# Fitting a minibinder to the sheet and loops of a YbjN domain

A tyrosine in a loop beside a β-sheet is the most distinctive residue of this site on the YbjN domain-containing protein of a Calditrichota bacterium. The neighboring strands offer both hydrophobic and acidic side chains, and a helical minibinder of 67 residues was modelled against them. Effects on binding were inferred from computed models of the complex, so neither structures nor outcomes were measured.

Target sequence: MSEELITNQNISIEKLKELFDSAFLETTIDKEGDLVLQGNYKCFVEVPESKRFVRFASYIIASENASDEAKATYANRINKELIVVRAYAIDKLFVFDSHIWLEGGVTPKNIVMGYKFFDKVVPEALRMDEGGVFA

Starting binder: MDDFFSDSSSIRSVTARKALKAYSTEEEYEEFLKLLEKGLSDDEILELILKVAREKGGNKALLARNR

Structure prediction before any mutation:
Amino acid sequence: MSEELITNQNISIEKLKELFDSAFLETTIDKEGDLVLQGNYKCFVEVPESKRFVRFASYIIASENASDEAKATYANRINKELIVVRAYAIDKLFVFDSHIWLEGGVTPKNIVMGYKFFDKVVPEALRMDEGGVFA
Amino acid sequence: MDDFFSDSSSIRSVTARKALKAYSTEEEYEEFLKLLEKGLSDDEILELILKVAREKGGNKALLARNR
């Protein structure tokens, strides 16, 4: 039995939901069409119009008292010390995301395991906050 | 034209809307959506998110979930 590769030619939000459901992950698609995995933190699963990648993203509000410098220093530490995840701030909003490239093909298991890694790494990133960015 | 840029990295209102969803139940977000459809500014959306986060116990409740 062979498993069909997922590519930019065959991916869709509906196929991703089916995949995550088959892996016994809790998913929803809201009225705006956003696919959400519940996990440790809500994770938005996005496919751009180009379909070149799948994006996992979690959105967490920074402390109202966190300076831009503190947020940037924290983000740089996350980006330097953790793999496969980006961290950045926009005003008081903090984003953690990860991308899986689809051109050339990936297995469905690669996508599921990529999400599972993301779901573990975001809590670790939050525990690394030594400057009160999220307090 | 250029394919290198992420849509979400440059758009404050899109990021704010996702953050609001992250802190809300489906029922709460449906009510907030009615407000959003009236054309709230980015600052008004941020104020709404902060209000929701405070009502939910702020980041302390969120971070405690990691235990």

At the start, binder helix 1 lay across the sheet, with Thr15 against target Tyr59, Ile90 and Leu93. Binder Arg17, Lys18 and Lys21 formed salt bridges with the target's acidic residues, while binder Leu62 and Asn66 touched the loop tyrosine, Tyr41. At each step a script mutated the binder, and the variant was compared with the reference, meaning the best design up to that point.

## Step 1. p.Ala61Val

The calculation was indifferent to p.Ala61Val, and the reference was retained. Neither alanine nor valine at this position in binder helix 4 held a steady contact with the target. A larger hydrophobic side chain generally helps when it has a surface to cover, and in this pose valine apparently had none within reach.

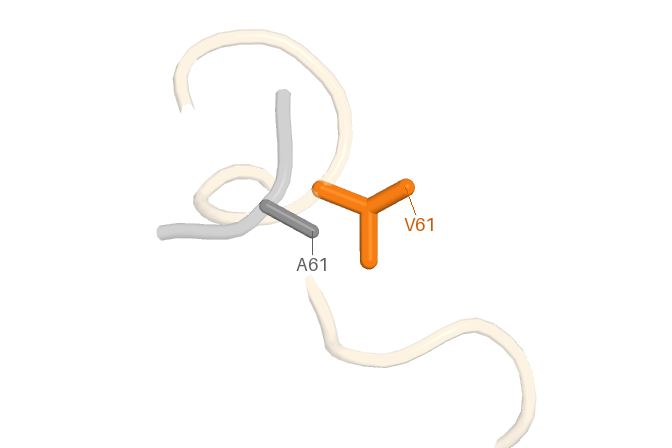
The p.Ala61Val site, with the old side chain gray and the new one orange; target residues, blue in these close-ups, were too distant to be drawn. Here and below, any dashes link polar atoms that lie close in one sampled model; the text counts only contacts that most of the models share.

## Step 2. p.Arg65His

Introducing p.Arg65His made no appreciable difference to the calculation, and it was not kept. Binder Arg65, in the C-terminal loop, had hydrogen-bonded to the backbone of target Asn40, whereas the shorter histidine found no lasting partner. That bond seemed dispensable, as polar contacts from flexible ends often are, since water can replace them.

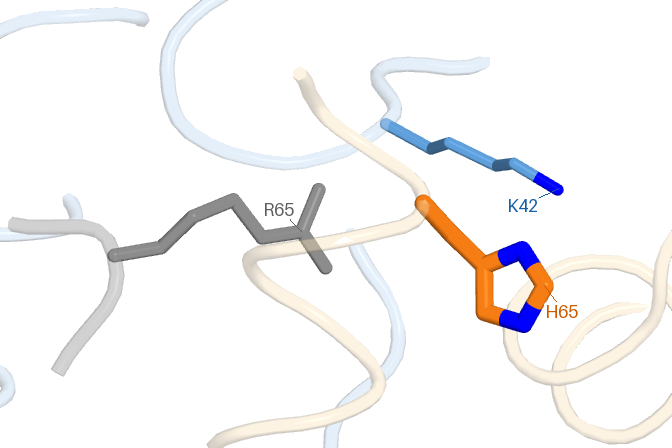
The p.Arg65His mutation near target Lys42, with the old binder superposed on the new pose.

## Step 3. p.Glu30Phe/p.Leu33Phe/p.Asn66Trp

The combination p.Glu30Phe/p.Leu33Phe/p.Asn66Trp was neither favored nor disfavored, leaving the reference in place. In binder helix 2, Phe30 still lay against target Lys31 but could not form the salt bridge that glutamate had made. Phe33, like leucine before it, only grazed target Glu32.

Binder Asn66 had hydrogen-bonded to target Tyr41 and touched Pro123. Tryptophan instead rested on target Asn40 and Tyr41 and bonded to the Asn40 backbone. The three aromatic residues thus mostly exchanged one contact for another, and their separate effects remained unknown.

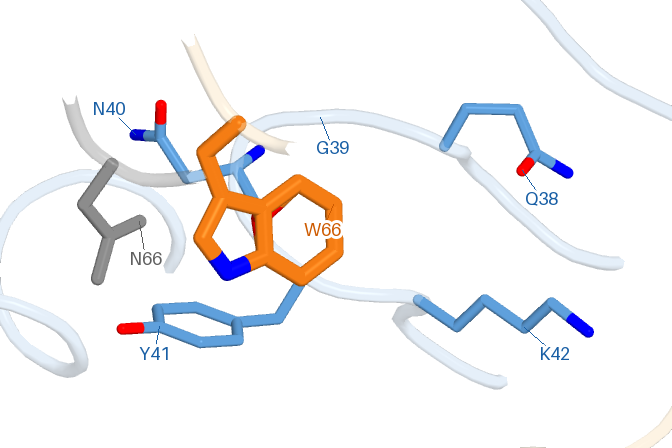
The p.Asn66Trp mutation beside target Gln38, Gly39, Asn40, Tyr41 and Lys42, with the old binder superposed.

## Step 4. p.Ser8Phe/p.Ser9Gln/p.Asn59Tyr

The calculation disfavored p.Ser8Phe/p.Ser9Gln/p.Asn59Tyr, and the variant was discarded. Its placement on the target was too uncertain for new contacts to be assigned. Both binder serines had been loop residues without stable target contacts, but binder Asn59 had hydrogen-bonded to the backbones of target Ile61 and Phe134 and leaned on the latter. A bulky ring may have fitted poorly where a small amide had sat, although the serine mutations could also have contributed.

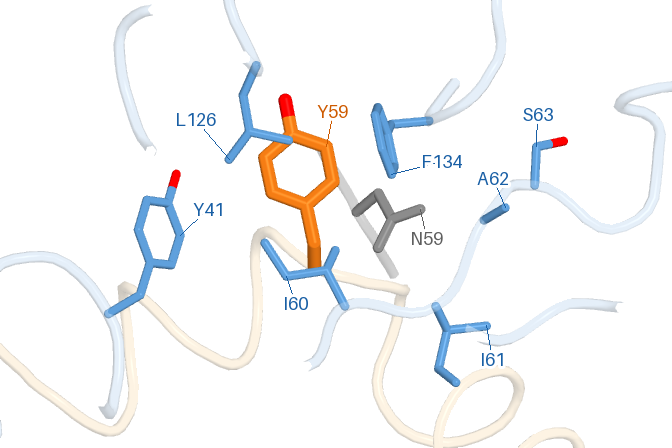
The p.Asn59Tyr site with target Tyr41, Ile60, Ile61, Ala62, Ser63, Leu126 and Phe134.

## Step 5. p.Arg12Gly

With p.Arg12Gly the computed outcome was essentially unchanged, so arginine stayed. Its long side chain had reached from binder helix 1 to target Ile90, a contact that glycine could not make. Nearby, binder Thr15 lost contact with target Ile90 and Leu93, while binder Ile11 and Ala19 met Leu93. This redistribution may have compensated for the missing side chain.

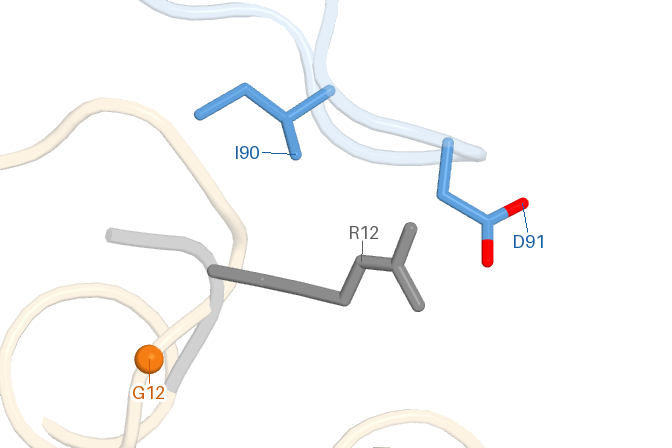
The p.Arg12Gly mutation beside target Ile90 and Asp91.

## Step 6. p.Leu50Ala

The mutation p.Leu50Ala came out level with the reference in the calculation and was set aside. From binder helix 3, leucine had touched target Glu64 and Lys92; alanine touched only Glu64. Both partners are charged and flexible, so leucine probably gained less from covering them than it would from a hydrophobic pocket.

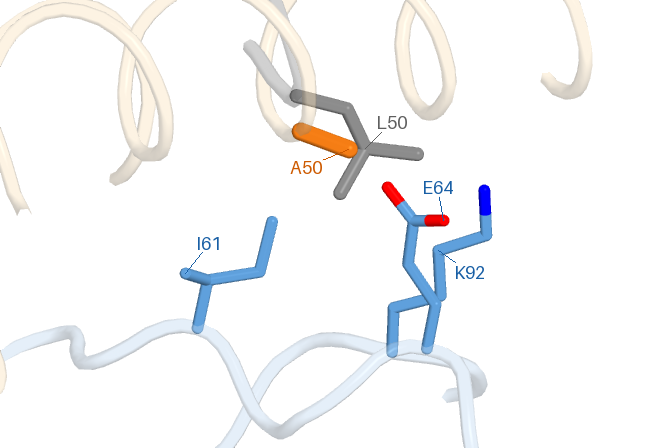
The p.Leu50Ala mutation near target Ile61, Glu64 and Lys92.

## Step 7. p.Ser8Pro

No computed preference emerged for or against p.Ser8Pro, and the reference stood. Position 8 lay in the binder's N-terminal loop, where neither residue engaged the target steadily. Proline restricts the backbone, but this loop seemed to accommodate it. At the other end of the binder, Asn66 lost its packing against target Tyr41 and Pro123 without evident cost.

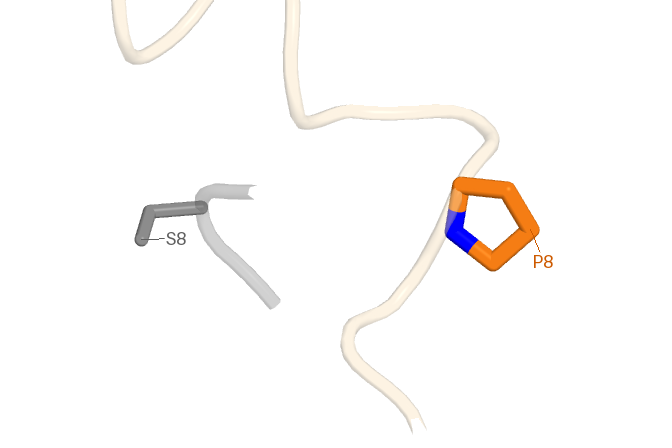
The p.Ser8Pro site with the old binder superposed and no target residue near enough to draw.

## Step 8. p.Leu62Ile

The calculation treated p.Leu62Ile as roughly neutral, and leucine was retained. In binder helix 4, Leu62 had touched both Tyr41 and Ile60 of the target. Isoleucine, which branches closer to the backbone, kept only the Tyr41 contact. Either aliphatic shape appeared adequate against the ring.

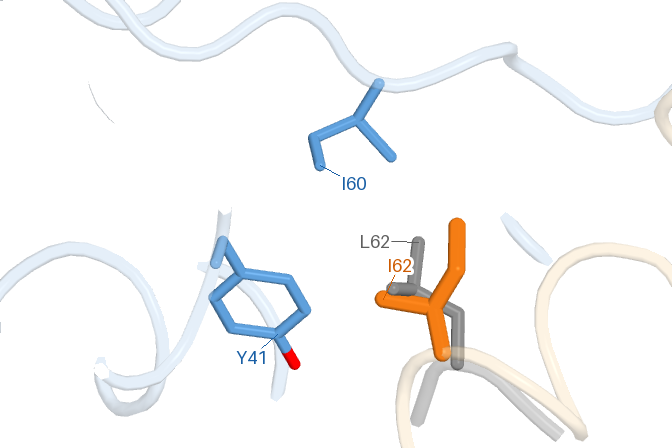
The p.Leu62Ile mutation beside target Tyr41 and Ile60.

## Step 9. p.Ala16Leu/p.Lys60Tyr/p.Ala61Val

The combination p.Ala16Leu/p.Lys60Tyr/p.Ala61Val was strongly favored by the calculation and became the reference. In binder helix 1, Ala16 had only brushed target Leu93, whereas leucine settled against it. In helix 4, Lys60 had lacked a steady partner, but tyrosine lay against target Ile61 and Glu64 and hydrogen-bonded to Glu64. Tyrosine suits such a mixed surface, because its ring covers nonpolar atoms while its hydroxyl can donate to a carboxylate.

The binder also shifted on the target. Its Val61 now reached target Tyr41 and Phe134, where alanine had reached nothing, and its Ala64 came against Tyr41. Binder Asp43 no longer sat close to the like-charged target Asp91, while binder Asn59 gave up its bond to the target Ile61 backbone.

Valine alone had changed little in step 1, so its new contacts presumably depended on the accompanying mutations and the altered pose. The gain could not be assigned to any one of the three.

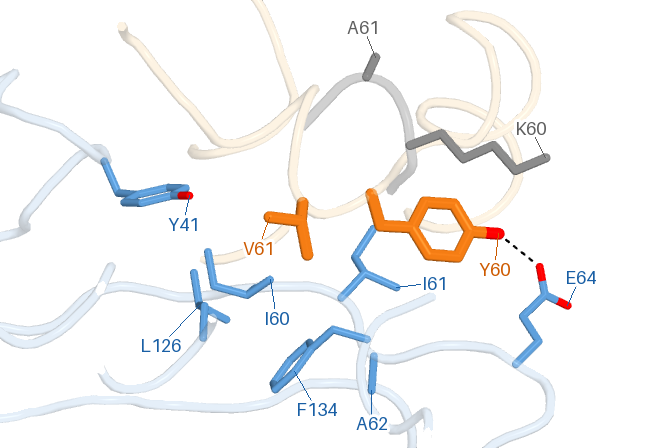
The p.Lys60Tyr/p.Ala61Val mutations with target Tyr41, Ile60, Ile61, Ala62, Glu64, Leu126 and Phe134, with the old binder superposed.

## Step 10. p.Ile11Leu/p.Tyr23Pro/p.Ala64Phe

The variant p.Ile11Leu/p.Tyr23Pro/p.Ala64Phe was strongly disfavored by the calculation and was dropped. No reliable binding arrangement was predicted, so only the former contacts offered clues. Binder Ile11 had touched target Tyr88 and Ile90. Binder Tyr23 had covered target Ile60 and Ile61 and hydrogen-bonded to the Ile61 backbone.

Proline removed that ring and its hydroxyl, and may have distorted the end of helix 1. Phenylalanine may also have been too large where binder Ala64 had fitted against target Tyr41. Both explanations were plausible, but neither was tested separately.

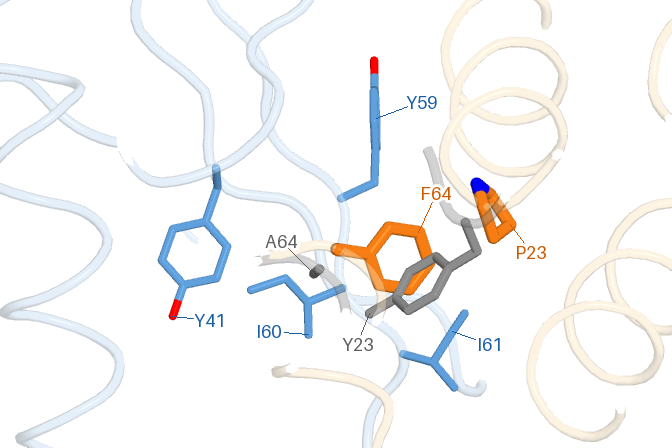
The p.Tyr23Pro/p.Ala64Phe sites with target Tyr41, Tyr59, Ile60 and Ile61.

## Step 11. p.Tyr23Asn/p.Arg54Glu/p.Tyr60Val

The next variant, p.Tyr23Asn/p.Arg54Glu/p.Tyr60Val, was disfavored by the calculation and not adopted. Binder Asn23 still touched target Ile61, but lost Ile60 and bonded to the backbone of Tyr59 instead of Ile61. Glutamate at position 54 in binder helix 3 abolished arginine's salt bridge with target Glu64. Binder Val60 kept the contact with target Ile61 but neither touched nor bonded to Glu64.

Target Glu64 had therefore lost two partners, and the neighboring isoleucines had lost their aromatic cover. These losses probably explained the decline, in unknown proportions.

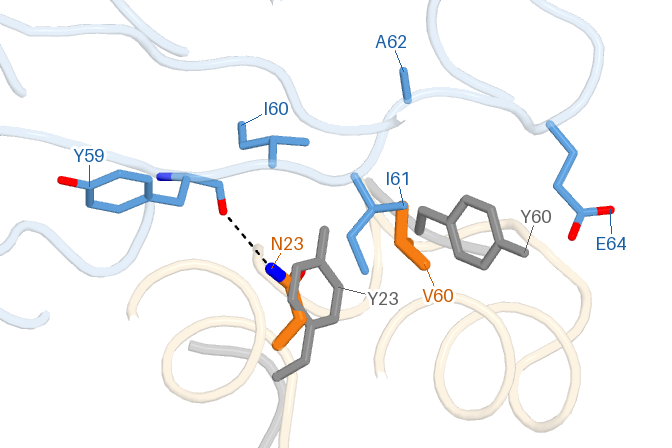
The p.Tyr23Asn/p.Tyr60Val mutations with target Tyr59, Ile60, Ile61, Ala62 and Glu64.

## Step 12. p.Ala19Thr

The calculation favored p.Ala19Thr, which was carried forward in the new reference. Alanine in binder helix 1 had touched only target Leu93, while threonine reached both Leu93 and Tyr59. Elsewhere, binder Leu46 regained contact with target Leu93, and binder Val61 extended to target Leu126.

As the only mutation, threonine could be credited with the improvement. No hydrogen bond from it to the target appeared, suggesting that its small branched side chain helped by filling space over the sheet.

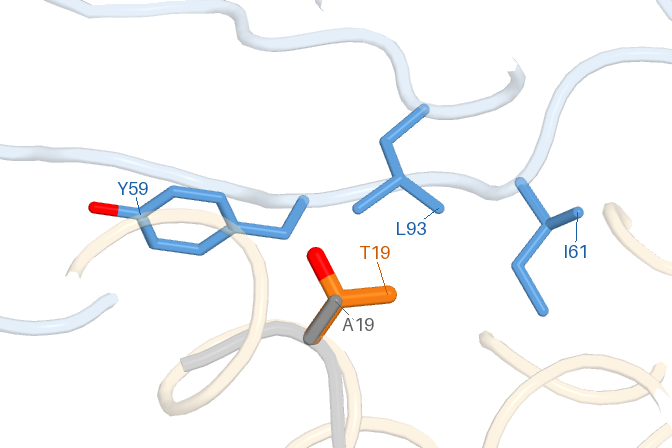
The p.Ala19Thr mutation beside target Tyr59, Ile61 and Leu93.

## Step 13. p.Ser8Pro/p.Val14Phe/p.Ser41Thr

Together, p.Ser8Pro/p.Val14Phe/p.Ser41Thr left the computed outcome about where it had been, and none was kept. Binder loop positions 8 and 41 had no steady target contacts before or after. In helix 1, Phe14 reached target Glu46, which valine had not, but binder Lys21 lost its backbone hydrogen bond to target Lys42. An aromatic ring against a charged residue probably offered little hydrophobic benefit.

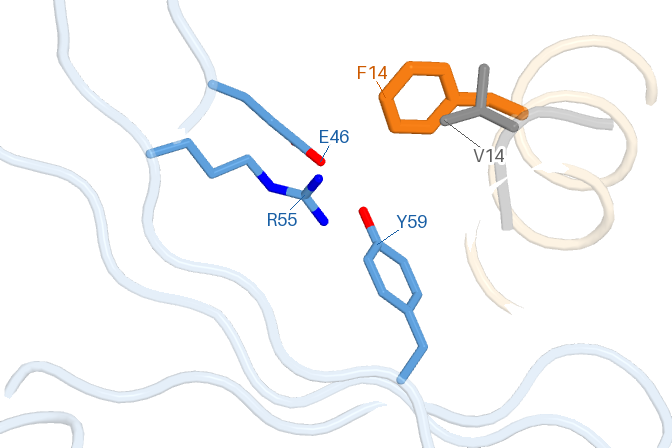
The p.Val14Phe mutation near target Glu46, Arg55 and Tyr59.

## Step 14. p.Arg67Asn

The calculation barely distinguished p.Arg67Asn from the reference, which was retained. The binder's terminal arginine had rested on target Gly39 and hydrogen-bonded to its backbone. Asparagine kept neither interaction, suggesting that this contact at the very tip of the chain contributed little to predicted binding.

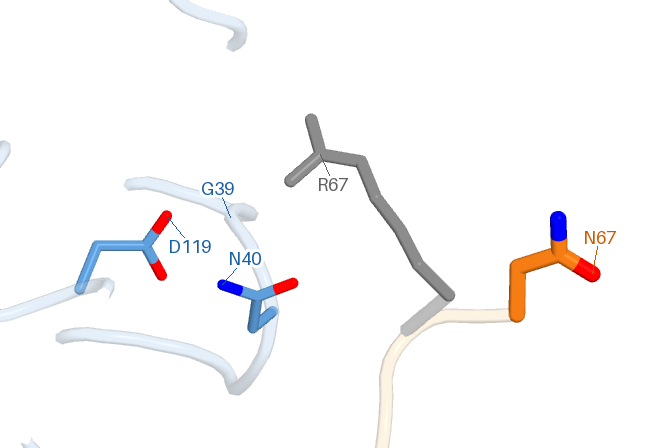
The p.Arg67Asn mutation near target Gly39, Asn40 and Asp119.

## Step 15. p.Arg65Val

The single mutation p.Arg65Val was disfavored by the calculation, so arginine remained. Both side chains lay against target Tyr41. The variant even gained contacts, from binder Tyr60 to target Ala62 and Ser63 and from binder Asn66 to target Gln38, so the contacts did not explain the decline. Histidine had been tolerated in step 2, albeit in an earlier reference. The position may have preferred a polar residue or been ill suited to valine's branching.

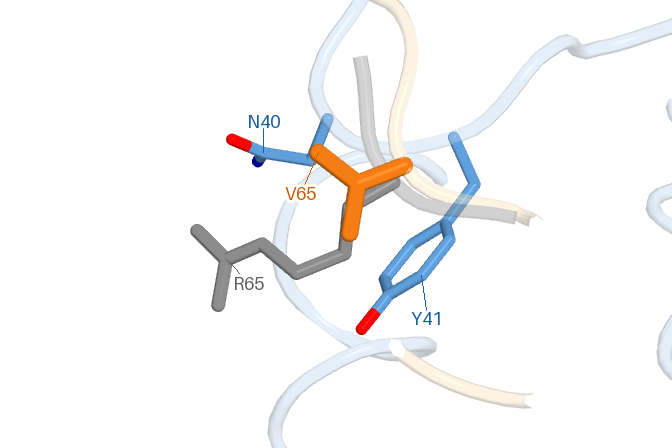
The p.Arg65Val mutation beside target Asn40 and Tyr41.

## Step 16. p.Ile11Leu/p.Val14Phe/p.Lys51Glu

For p.Ile11Leu/p.Val14Phe/p.Lys51Glu the calculation showed no clear preference, and the reference stood. Binder position 11 exchanged target Tyr88 for Ile90, and Phe14 again met target Glu46. Position 51 in binder helix 3 had no steady target contact with either charge.

Binder Met1 gained contacts with target Glu46, Pro48 and Glu49, while binder Lys21 again lost its backbone bond and helix 3 lost some packing. The tolerance of Leu11 here made it a less likely cause of the decline in step 10.

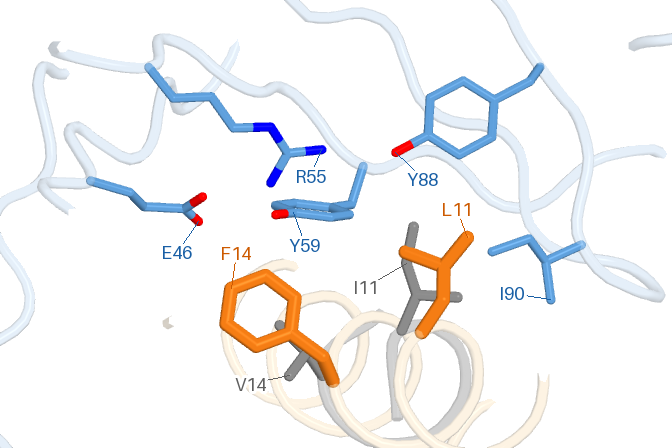
The p.Ile11Leu/p.Val14Phe mutations with target Glu46, Arg55, Tyr59, Tyr88 and Ile90.

## The resulting design

The best design was the reference from step 12, carrying p.Ala16Leu/p.Ala19Thr/p.Lys60Tyr/p.Ala61Val. The calculation strongly favored it over the starting binder, and its interface was predicted with confidence.

Final binder: MDDFFSDSSSIRSVTLRKTLKAYSTEEEYEEFLKLLEKGLSDDEILELILKVAREKGGNYVLLARNR

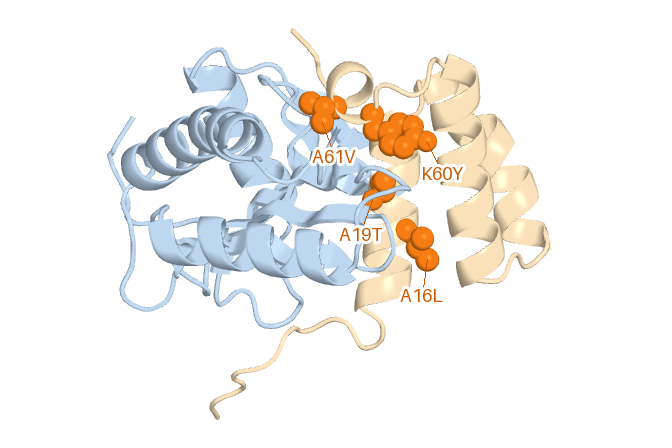
The final complex, with the target pale blue, the binder pale orange and the side chains that differ from the start as orange spheres.

## What the predictions favored at this site

The predictions favored close packing over the target's hydrophobic residues. On the sheet, binder Thr15, Leu16 and Thr19 covered target Leu93, with both threonines also meeting Tyr59. Binder Val61 supplied a compact nonpolar group among target Tyr41, Leu126 and Phe134. Around target Ile60, Ile61 and Glu64, the preferred designs combined rings with polar partners: binder Tyr23, Tyr60 and Arg54. Only Thr19 was shown to help on its own.

Binder Arg17, Lys18 and Lys21 complemented the acidic patch of target Asp30, Glu32, Asp34 and Glu46. Those salt bridges were present in both the starting and final designs, although no mutation tested them.

The calculations argued against valine at binder position 65 and against combinations that removed Tyr23, stripped target Glu64 of its partners, or put large rings at binder positions 59 or 64. Variants with added aromatic bulk beside target Lys31, Glu32 or Glu46 brought no predicted gain. Larger side chains were favored where they reached a hydrophobic surface and the surrounding polar groups kept their partners.